The target is the multi-ubiquitin domain-containing protein from Halobacteria, and the sequence here may be just one domain of it. The binder is an 80-residue minibinder that meets it with two helices.

Target: MSESNDAAERGNDQGASDVSFTVKSGRGDSQEFEFQKGTKVGDAAEEVAETYGYDPDDPTFVHPDEGELDRNKPLARYHLDGDTVTLVNEERGV

The site is a patch of strand residues (K24, G28, V62, H63, E66, G67, E68, T86, L87 and V88) edged by loop residues (G26, R27, P64, D65, L69, D70 and E90). So it has a few nonpolar spots, such as V62, P64 and V88, set among a lot of acid, with K24 and R27 as the basic exceptions.

Starting binder: SAAERRLEQDIREEEETLRRLAAFLRRVRERKRRNAAAGASGQQQLEDEQAEQKARRTIREFSRVIYRPNQARLRAIRAA

Predicted complex (target, then binder):
């Protein structure tokens, strides 16, 4: 029984580094999503929009107590765990 | 109708969000005033002004893109 391979000793994704929150849309969609805390707001918003079947331009989230979230910041910046935000997008103007 | 009731509920939630965003804007404005009274640097003043402008824009865009279209949709359903 001598032989043990180096099975990779671990999968290293830890749930403690994730953030989970509910995203609502103006059309009545509402689901809970989970992301790594380092995920950029903009990337998370694009994934949510895709899941809902939308195709917005530069989406983001609006948090009622923190305002519009910066697409270029990580989700960790905002302490979103357990909260609800609204998916919004900016139409290309003009 | 069920579609009408759902839209009415959505609009009520959007109104609550707008009220909380207004409160957020008030906090941003209060912070800007306190920093100015405390002798904020030019960089701090610029950041506070940008935060206020962003908070005002967020309210305006949420209303324009989310809230008002839903109000119009509800009026159209009721008029039919």
């Amino acid at each position: 029984m001598s032989e043990s391979n180096d099975a990779a000793e671990r999968g290293n994704d830890q749930g403690a580094s994730d953030v989970s929150f509910t995203v609502k849309s103006g059309r009545g969609d509402s689901q809970e999503f989970e992301f790594q805390k380092g995920t950029k707001v903009g990337d998370a918003a694009e994934e949510v929009a895709e899941t809902y079947g939308y195709d917005p331009d530069d989406p983001t989230f609006v948090h009622p107590d923190e305002g519009e979230l910066d697409r270029n910041k990580p989700l960790a910046r905002y302490h979103l765990d357990g909260d609800t935000v609204t998916l919004v997008n900016e139409e290309r103007g003009v | 109708s069920a579609a009408e009731r759902r839209l009415e509920q959505d609009i009520r939630e959007e109104e609550e969000t707008l009220r909380r965003l207004a409160a957020f804007l008030r906090r941003v404005r209060e912070r800007k005033r306190r920093n100015a009274a405390a002798g904020a640097s030019g960089q701090q003043q610029l950041e506070d002004e940008q935060a206020e402008q962003k908070a005002r824009r967020t309210i305006r865009e949420f209303s324009r893109v989310i809230y008002r279209p839903n109000q119009a949709r509800l009026r159209a359903i009721r008029a039919a």

In the starting model, the binder's helix 1 places E13 in a salt bridge with the target's K24, R20 against P64 and in a salt bridge with D65, L21 on V62 and P64, F24 on E66 and G67, and R27 in a hydrogen bond to the backbone of D65. Helix 2 adds K54 against E68, T58 against V62 and E68 with a hydrogen bond to the latter, F62 on T86, and I66 on G26.

Keep in mind that everything below, structures and binding effects alike, is inferred by computation; nobody has observed it in an experiment. Each variant is compared with the best design so far, which at first is the starting binder.

Variant 1: F62R

This substitution is in helix 2 of the binder, where F62 packs against T86 of the target. It swaps an aromatic ring for a long, positively charged side chain. F62R is predicted to render the binder less potent at binding the target, so F62 stays. The model doesn't settle on a reliable placement for the variant, which leaves no new contacts to read. A likely reason is that a charged group is a poor replacement for a nonpolar ring at this spot.

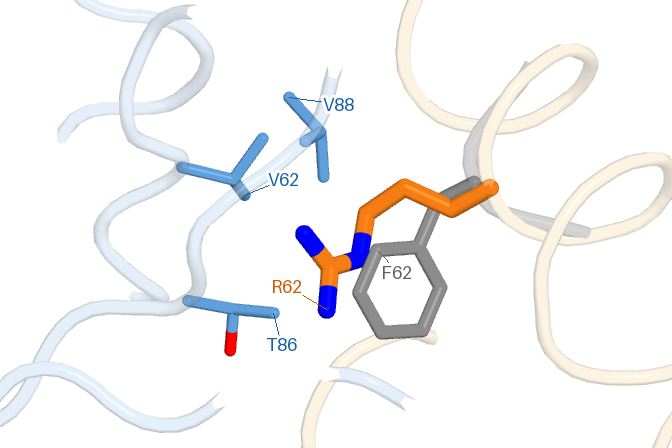
Close-up of F62R laid onto the earlier design's pose, with the old side chain in gray, the new one in orange and target residues V62, T86 and V88 in blue. Dashes in these pictures mark polar contacts in a single prediction; the text goes by what most predictions agree on, which may be fewer bonds.

Variant 2: L21F

L21 is in the middle of helix 1 and rests on V62 and P64, two nonpolar target residues. Phenylalanine keeps the greasy character but is bulkier and flat. Within the binder, the L21F change is predicted to decrease its affinity for the target, and L21 is kept. Again the computed complex is too uncertain to give contacts for F21. My inference is that size matters here, and that the larger ring doesn't fit as well as leucine.

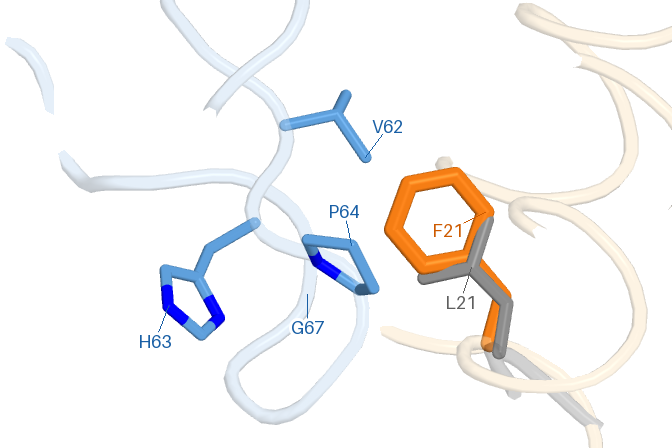
Close-up of L21F laid onto the earlier design's pose, with target residues V62, H63, P64 and G67.

Variant 3: L21T

Same position, opposite direction: threonine is smaller than leucine and carries a hydroxyl. The residue being replaced still covers V62 and P64. The predicted verdict on L21T is reduced binding, so the best design so far doesn't change. No dependable pose comes out for T21. Threonine has less nonpolar surface to offer V62 and P64, which probably accounts for the loss.

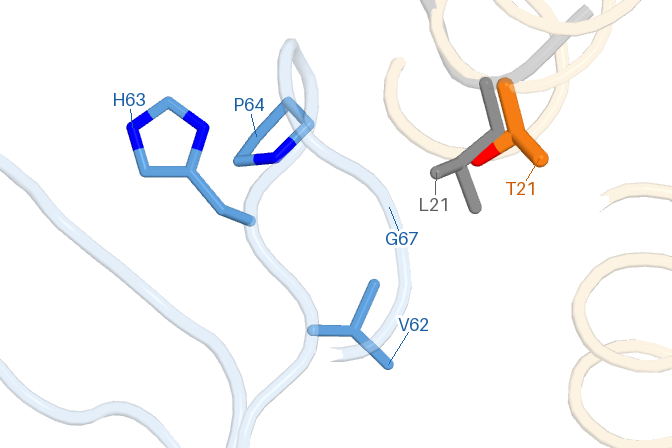
Close-up of L21T laid onto the earlier design's pose, with target residues V62, H63, P64 and G67.

Variant 4: F24V

F24 sits one turn further along helix 1, packed on E66 and G67 of the target. Valine is still nonpolar, but much smaller and without the ring. Introducing F24V into the binder is predicted to lower its affinity for the target, and F24 stays. The modelled position of V24 can't be trusted enough to describe. The simplest reading is that valine is too small to replace the contact surface of the phenylalanine.

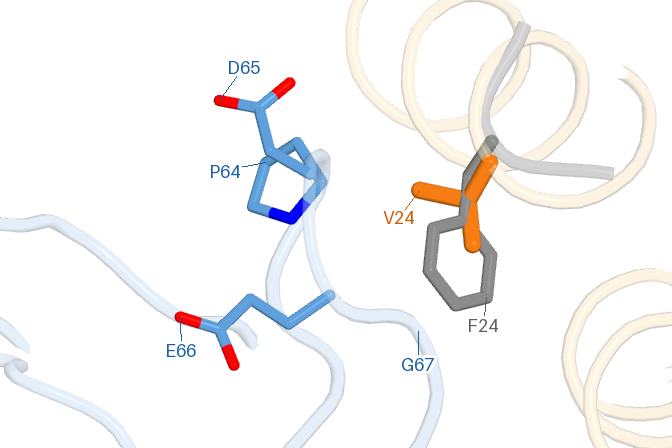
Close-up of F24V laid onto the earlier design's pose, with target residues P64, D65, E66 and G67.

Variant 5: F24S

Here the same ring, with the same contacts to E66 and G67, gives way to serine, which is both small and polar. With the best design so far as the point of comparison, the predicted binding outcome for F24S is a loss. The substitution is dropped. As with valine, the prediction gives no firm placement for the new residue. Serine removes the bulk and the nonpolar character together, so this variant can't say which of the two matters more.

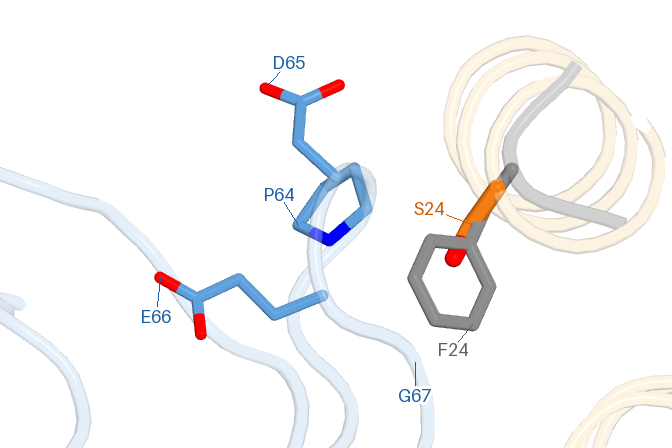
Close-up of F24S laid onto the earlier design's pose, with target residues P64, D65, E66 and G67.

Variant 6: R20I

R20, on helix 1, does two jobs: it packs on P64 and forms a salt bridge with D65. Isoleucine could keep some nonpolar packing but has no charge. R20I is predicted to make the binder less potent against the target, and R20 is retained. The model is not confident about where I20 ends up. Losing the positive charge opposite D65 is the likely cost.

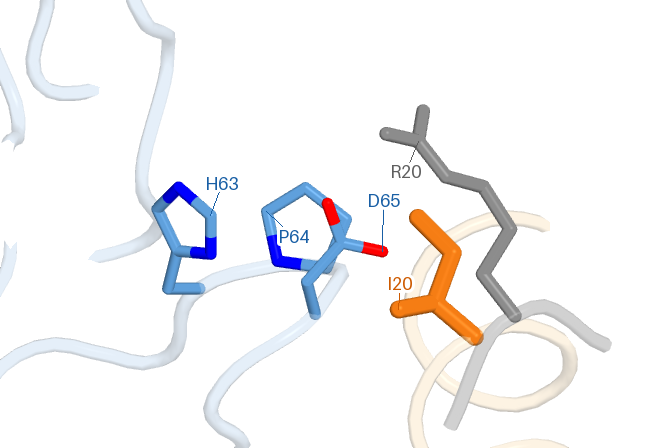
Close-up of R20I, with target residues H63, P64 and D65.

Variant 7: L21M

Back to the leucine over V62 and P64, now with the gentlest swap tried there so far. Methionine is nonpolar and similar in size, but unbranched and more flexible. Even so, the L21M change is expected to weaken the binder's affinity for the target, and leucine stays. There is no trustworthy pose for M21 either. Leucine's more compact, branched shape may simply suit this spot better, though that is a tentative reading.

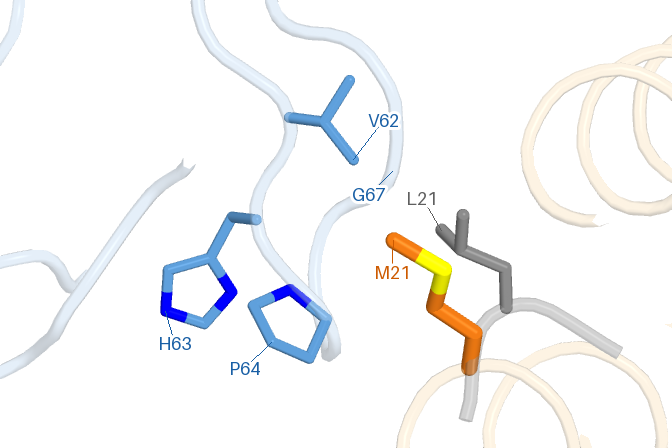
Close-up of L21M, with target residues V62, H63, P64 and G67.

Variant 8: R20N

Asparagine at position 20 is polar, so it could still hydrogen bond, but it is shorter than arginine and neutral. The arginine it replaces packs on P64 and pairs with D65. The verdict on R20N, as modelled, is reduced binding, and the substitution is not carried forward. N20 has no reliably predicted contacts. Together with R20I, this suggests that neither greasiness nor polarity alone makes up for the missing charge.

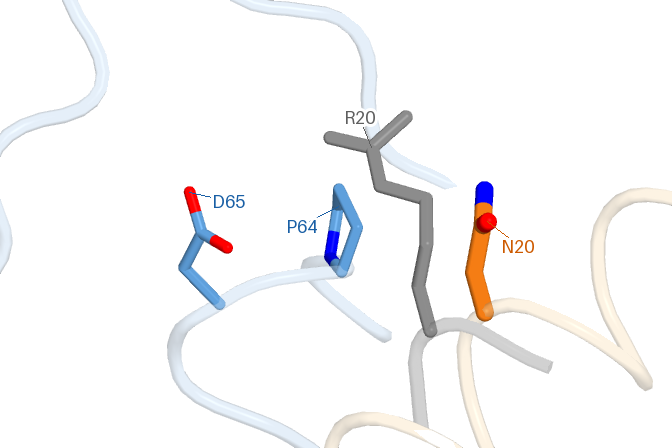
Close-up of R20N, with target residues P64 and D65.

Variant 9: F24A

Alanine trims F24, the residue lying on E66 and G67, down to a single methyl group. Introducing F24A is computed to lower the binder's affinity for the target, so the phenylalanine remains. Once more the pose is too unsure to interpret. Valine, serine and alanine all lack the size and the ring of phenylalanine, and that shared deficit is the plainest explanation for all three results.

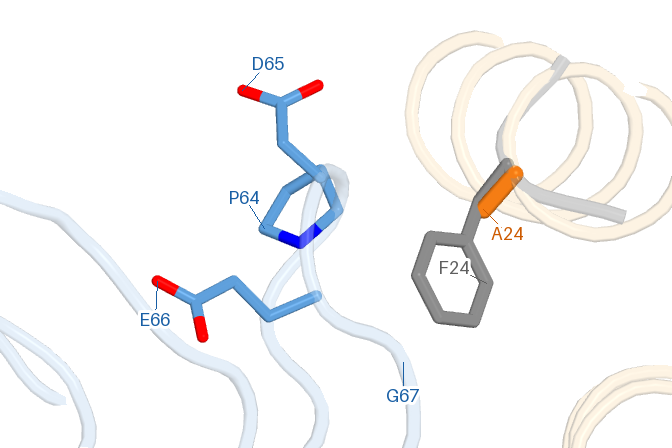
Close-up of F24A laid onto the earlier design's pose, with target residues P64, D65, E66 and G67.

Variant 10: E61R

E61 is on helix 2, next to F62, and makes no steady contact with the target. The substitution reverses its charge from negative to positive. Measured against the best design so far, the predicted binding outcome for E61R is a gain, and a large one. It becomes the new best design, and everything after this carries R61. In the model, R61 hydrogen bonds to the backbone of N89 and packs on E90 and E91. A positive side chain near two target glutamates makes good sense on charge, where the old glutamate would have been repelled.

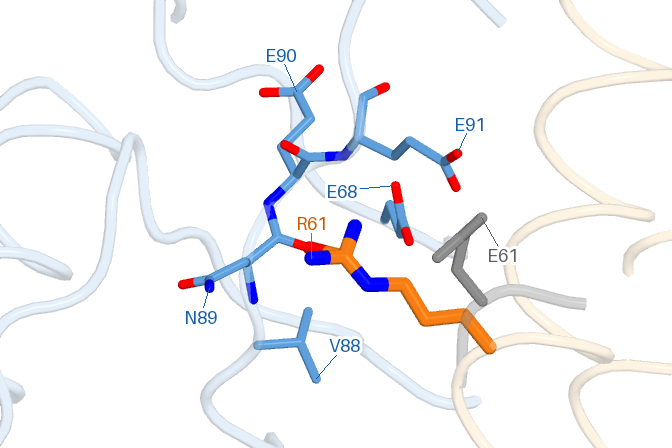
Close-up of E61R, with target residues E68, V88, N89, E90 and E91.

Variant 11: V65I

V65 is one turn along from R61 on helix 2 and has no steady contact with the target. Isoleucine adds just one carbon. V65I is predicted to render the binder more potent at binding the target, a plain gain. It is kept, so the best design so far now has both E61R and V65I. The only new contact is a marginal one between I65 and V88. A little extra nonpolar reach toward a valine is reasonable, but so slight a contact doesn't fully explain the gain.

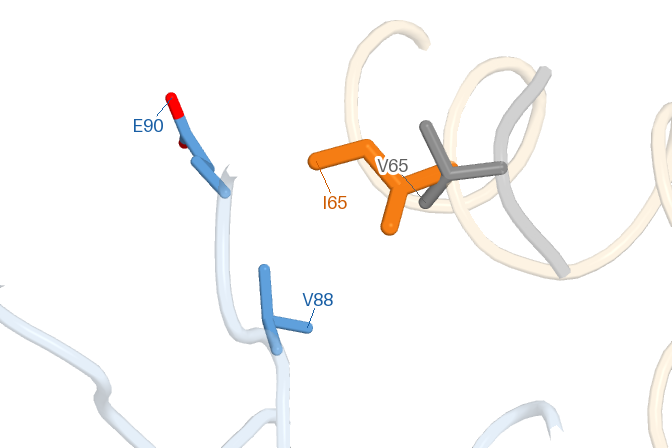
Close-up of V65I, with target residues V88 and E90.

Variant 12: P69E

P69 lies near the target's G26 without making a steady contact of its own. Its neighbors do more: I66 packs on G26 and T86, and N70 hydrogen bonds to the backbone of G26. Within the binder, the P69E change is predicted to decrease its affinity for the target, and P69 stays. E69 does pack on G26, but its negative charge lies close to the target's E91, and those contacts from I66 and N70 disappear. The new contact seems a poor trade for like-charge repulsion and the lost neighbors.

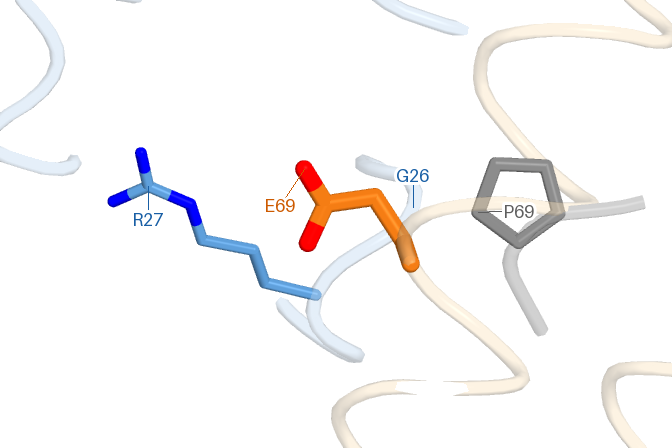
Close-up of P69E, with target residues G26 and R27.

Variant 13: E4R

E4 is near the start of helix 1, with no steady contact to the target. This is another glutamate-to-arginine reversal, the same chemistry as E61R in a different place. The predicted verdict on E4R is unchanged binding, and the best design so far stays as it was. R4 doesn't find a steady target contact either. With nothing in reach, the new charge has little to act on.

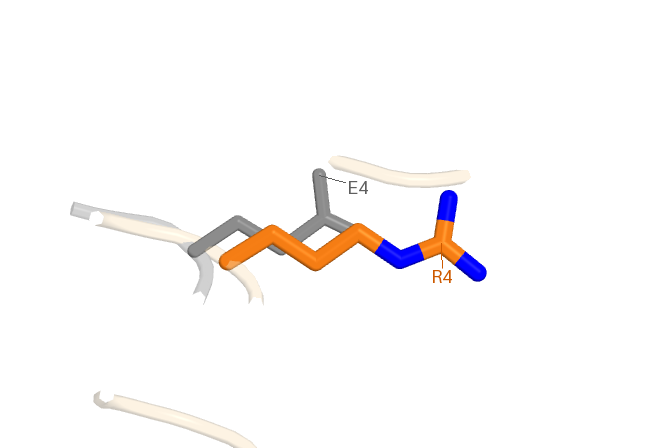
Close-up of E4R, where no target residue is close enough to be drawn.

Variant 14: R20V

This one returns to the arginine that packs on P64 and pairs with D65, now in the improved background. Valine is small, nonpolar and neutral. Introducing R20V into the binder is predicted to lower its affinity for the target by a wide margin, so R20 stays. The model can't place V20 with confidence. Isoleucine, asparagine and valine differ in polarity but all lack the positive charge, which fits a real need for it beside D65.

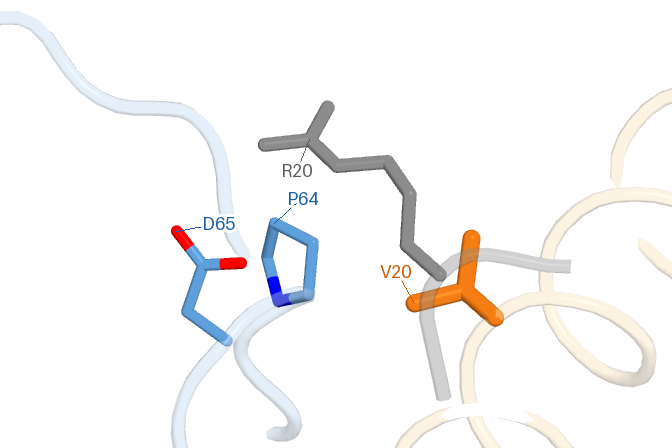
Close-up of R20V, with target residues P64 and D65.

Variant 15: R27E

R27 sits further along helix 1, where its side chain hydrogen bonds to the backbone of D65. Glutamate reverses the charge. Relative to the best design so far, the modelled binding outcome for R27E is a loss, and R27 is kept. E27 has no steady contact with the target. The hydrogen bond is gone, and a negative side chain is an unlikely partner for a neighborhood that contains D65.

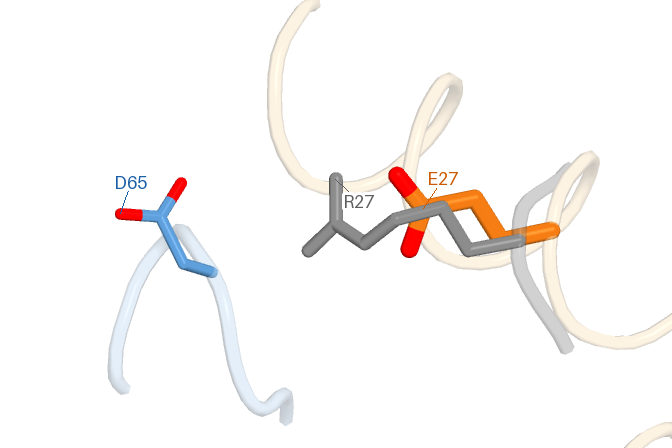
Close-up of R27E, with target residue D65.

Variant 16: A38Q

A38 is near the far end of helix 1 and makes no steady contact with the target. Glutamine is longer and polar. A38Q is predicted to leave the binder neither more nor less potent at binding the target, and it isn't carried forward. Q38 has no steady contact either, so the extra length apparently reaches nothing useful.

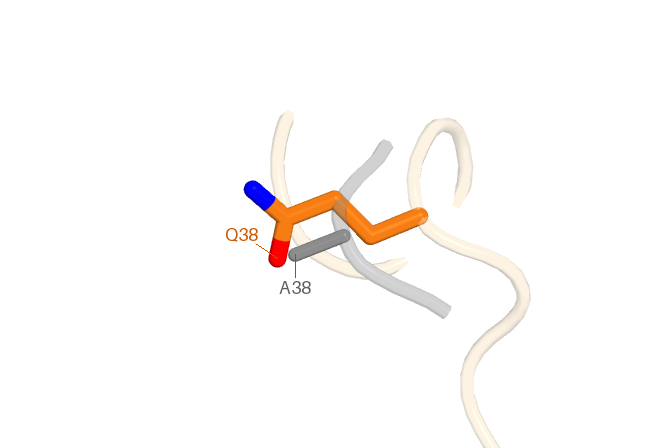
Close-up of A38Q, where no target residue is close enough to be drawn.

Variant 17: L21F

This substitution was tried earlier in the starting binder. Here it is tested again with R61 and I65 in place, and L21 still packs on V62 and P64. The L21F change is predicted to decrease the binder's affinity for the target, this time by a large amount, so leucine stays. F21 still has no confident placement. The gains on helix 2 evidently don't make the bulkier ring acceptable on helix 1.

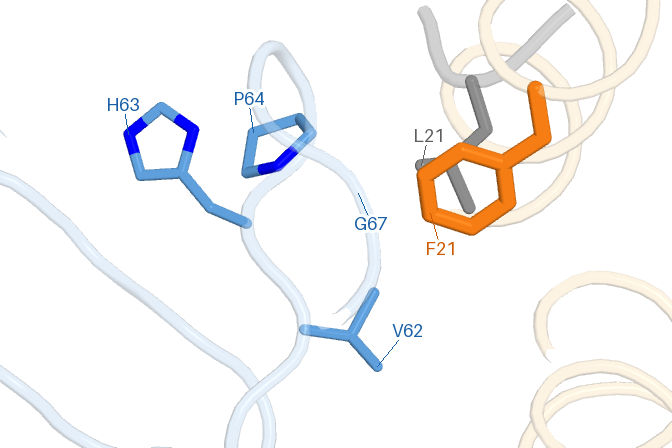
Close-up of L21F, with target residues V62, H63, P64 and G67.

The overall best is therefore the starting binder plus E61R and V65I, predicted to bind far better than the start.

Final binder: SAAERRLEQDIREEEETLRRLAAFLRRVRERKRRNAAAGASGQQQLEDEQAEQKARRTIRRFSRIIYRPNQARLRAIRAA

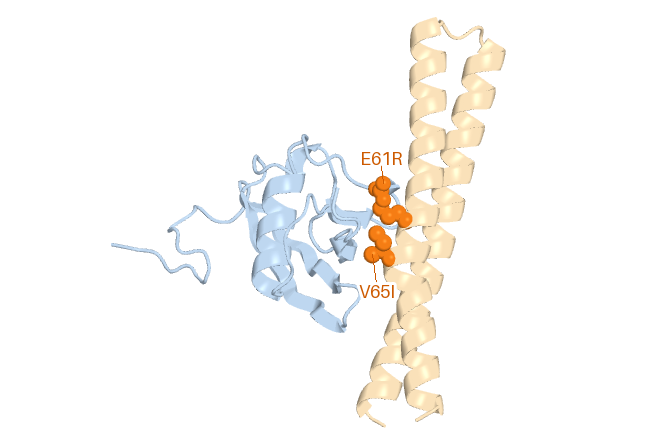
The whole final complex, with the target in pale blue, the binder in pale orange, and the side chains that differ from the start, E61R and V65I, as orange spheres.

What does this target want from a binder? The predictions favor positive charge where the target is acidic. R20 pairs with D65, and all three neutral replacements lose. R27 reaches the backbone of D65, and reversing its charge loses. R61, modelled in salt bridges with E68 and E90 in the final complex, brings the largest gain. Location matters as much as charge, though: E4R adds an arginine out of reach and changes nothing.

The nonpolar positions look just as particular. Position 21 favors leucine over V62 and P64, since phenylalanine, threonine and methionine all lose. Position 24 favors a large aromatic side chain, since valine, serine and alanine all fall short. F62 should stay nonpolar as far as one test with arginine can show, and isoleucine at 65 helps for reasons the contacts only partly explain.

The things to avoid are neutral residues at 20, negative charge at 27 or 69, and shrinking F24. E13, K54, T58, I66 and N70 also make contacts in the final model, but none was varied directly, so their importance remains untested even by prediction.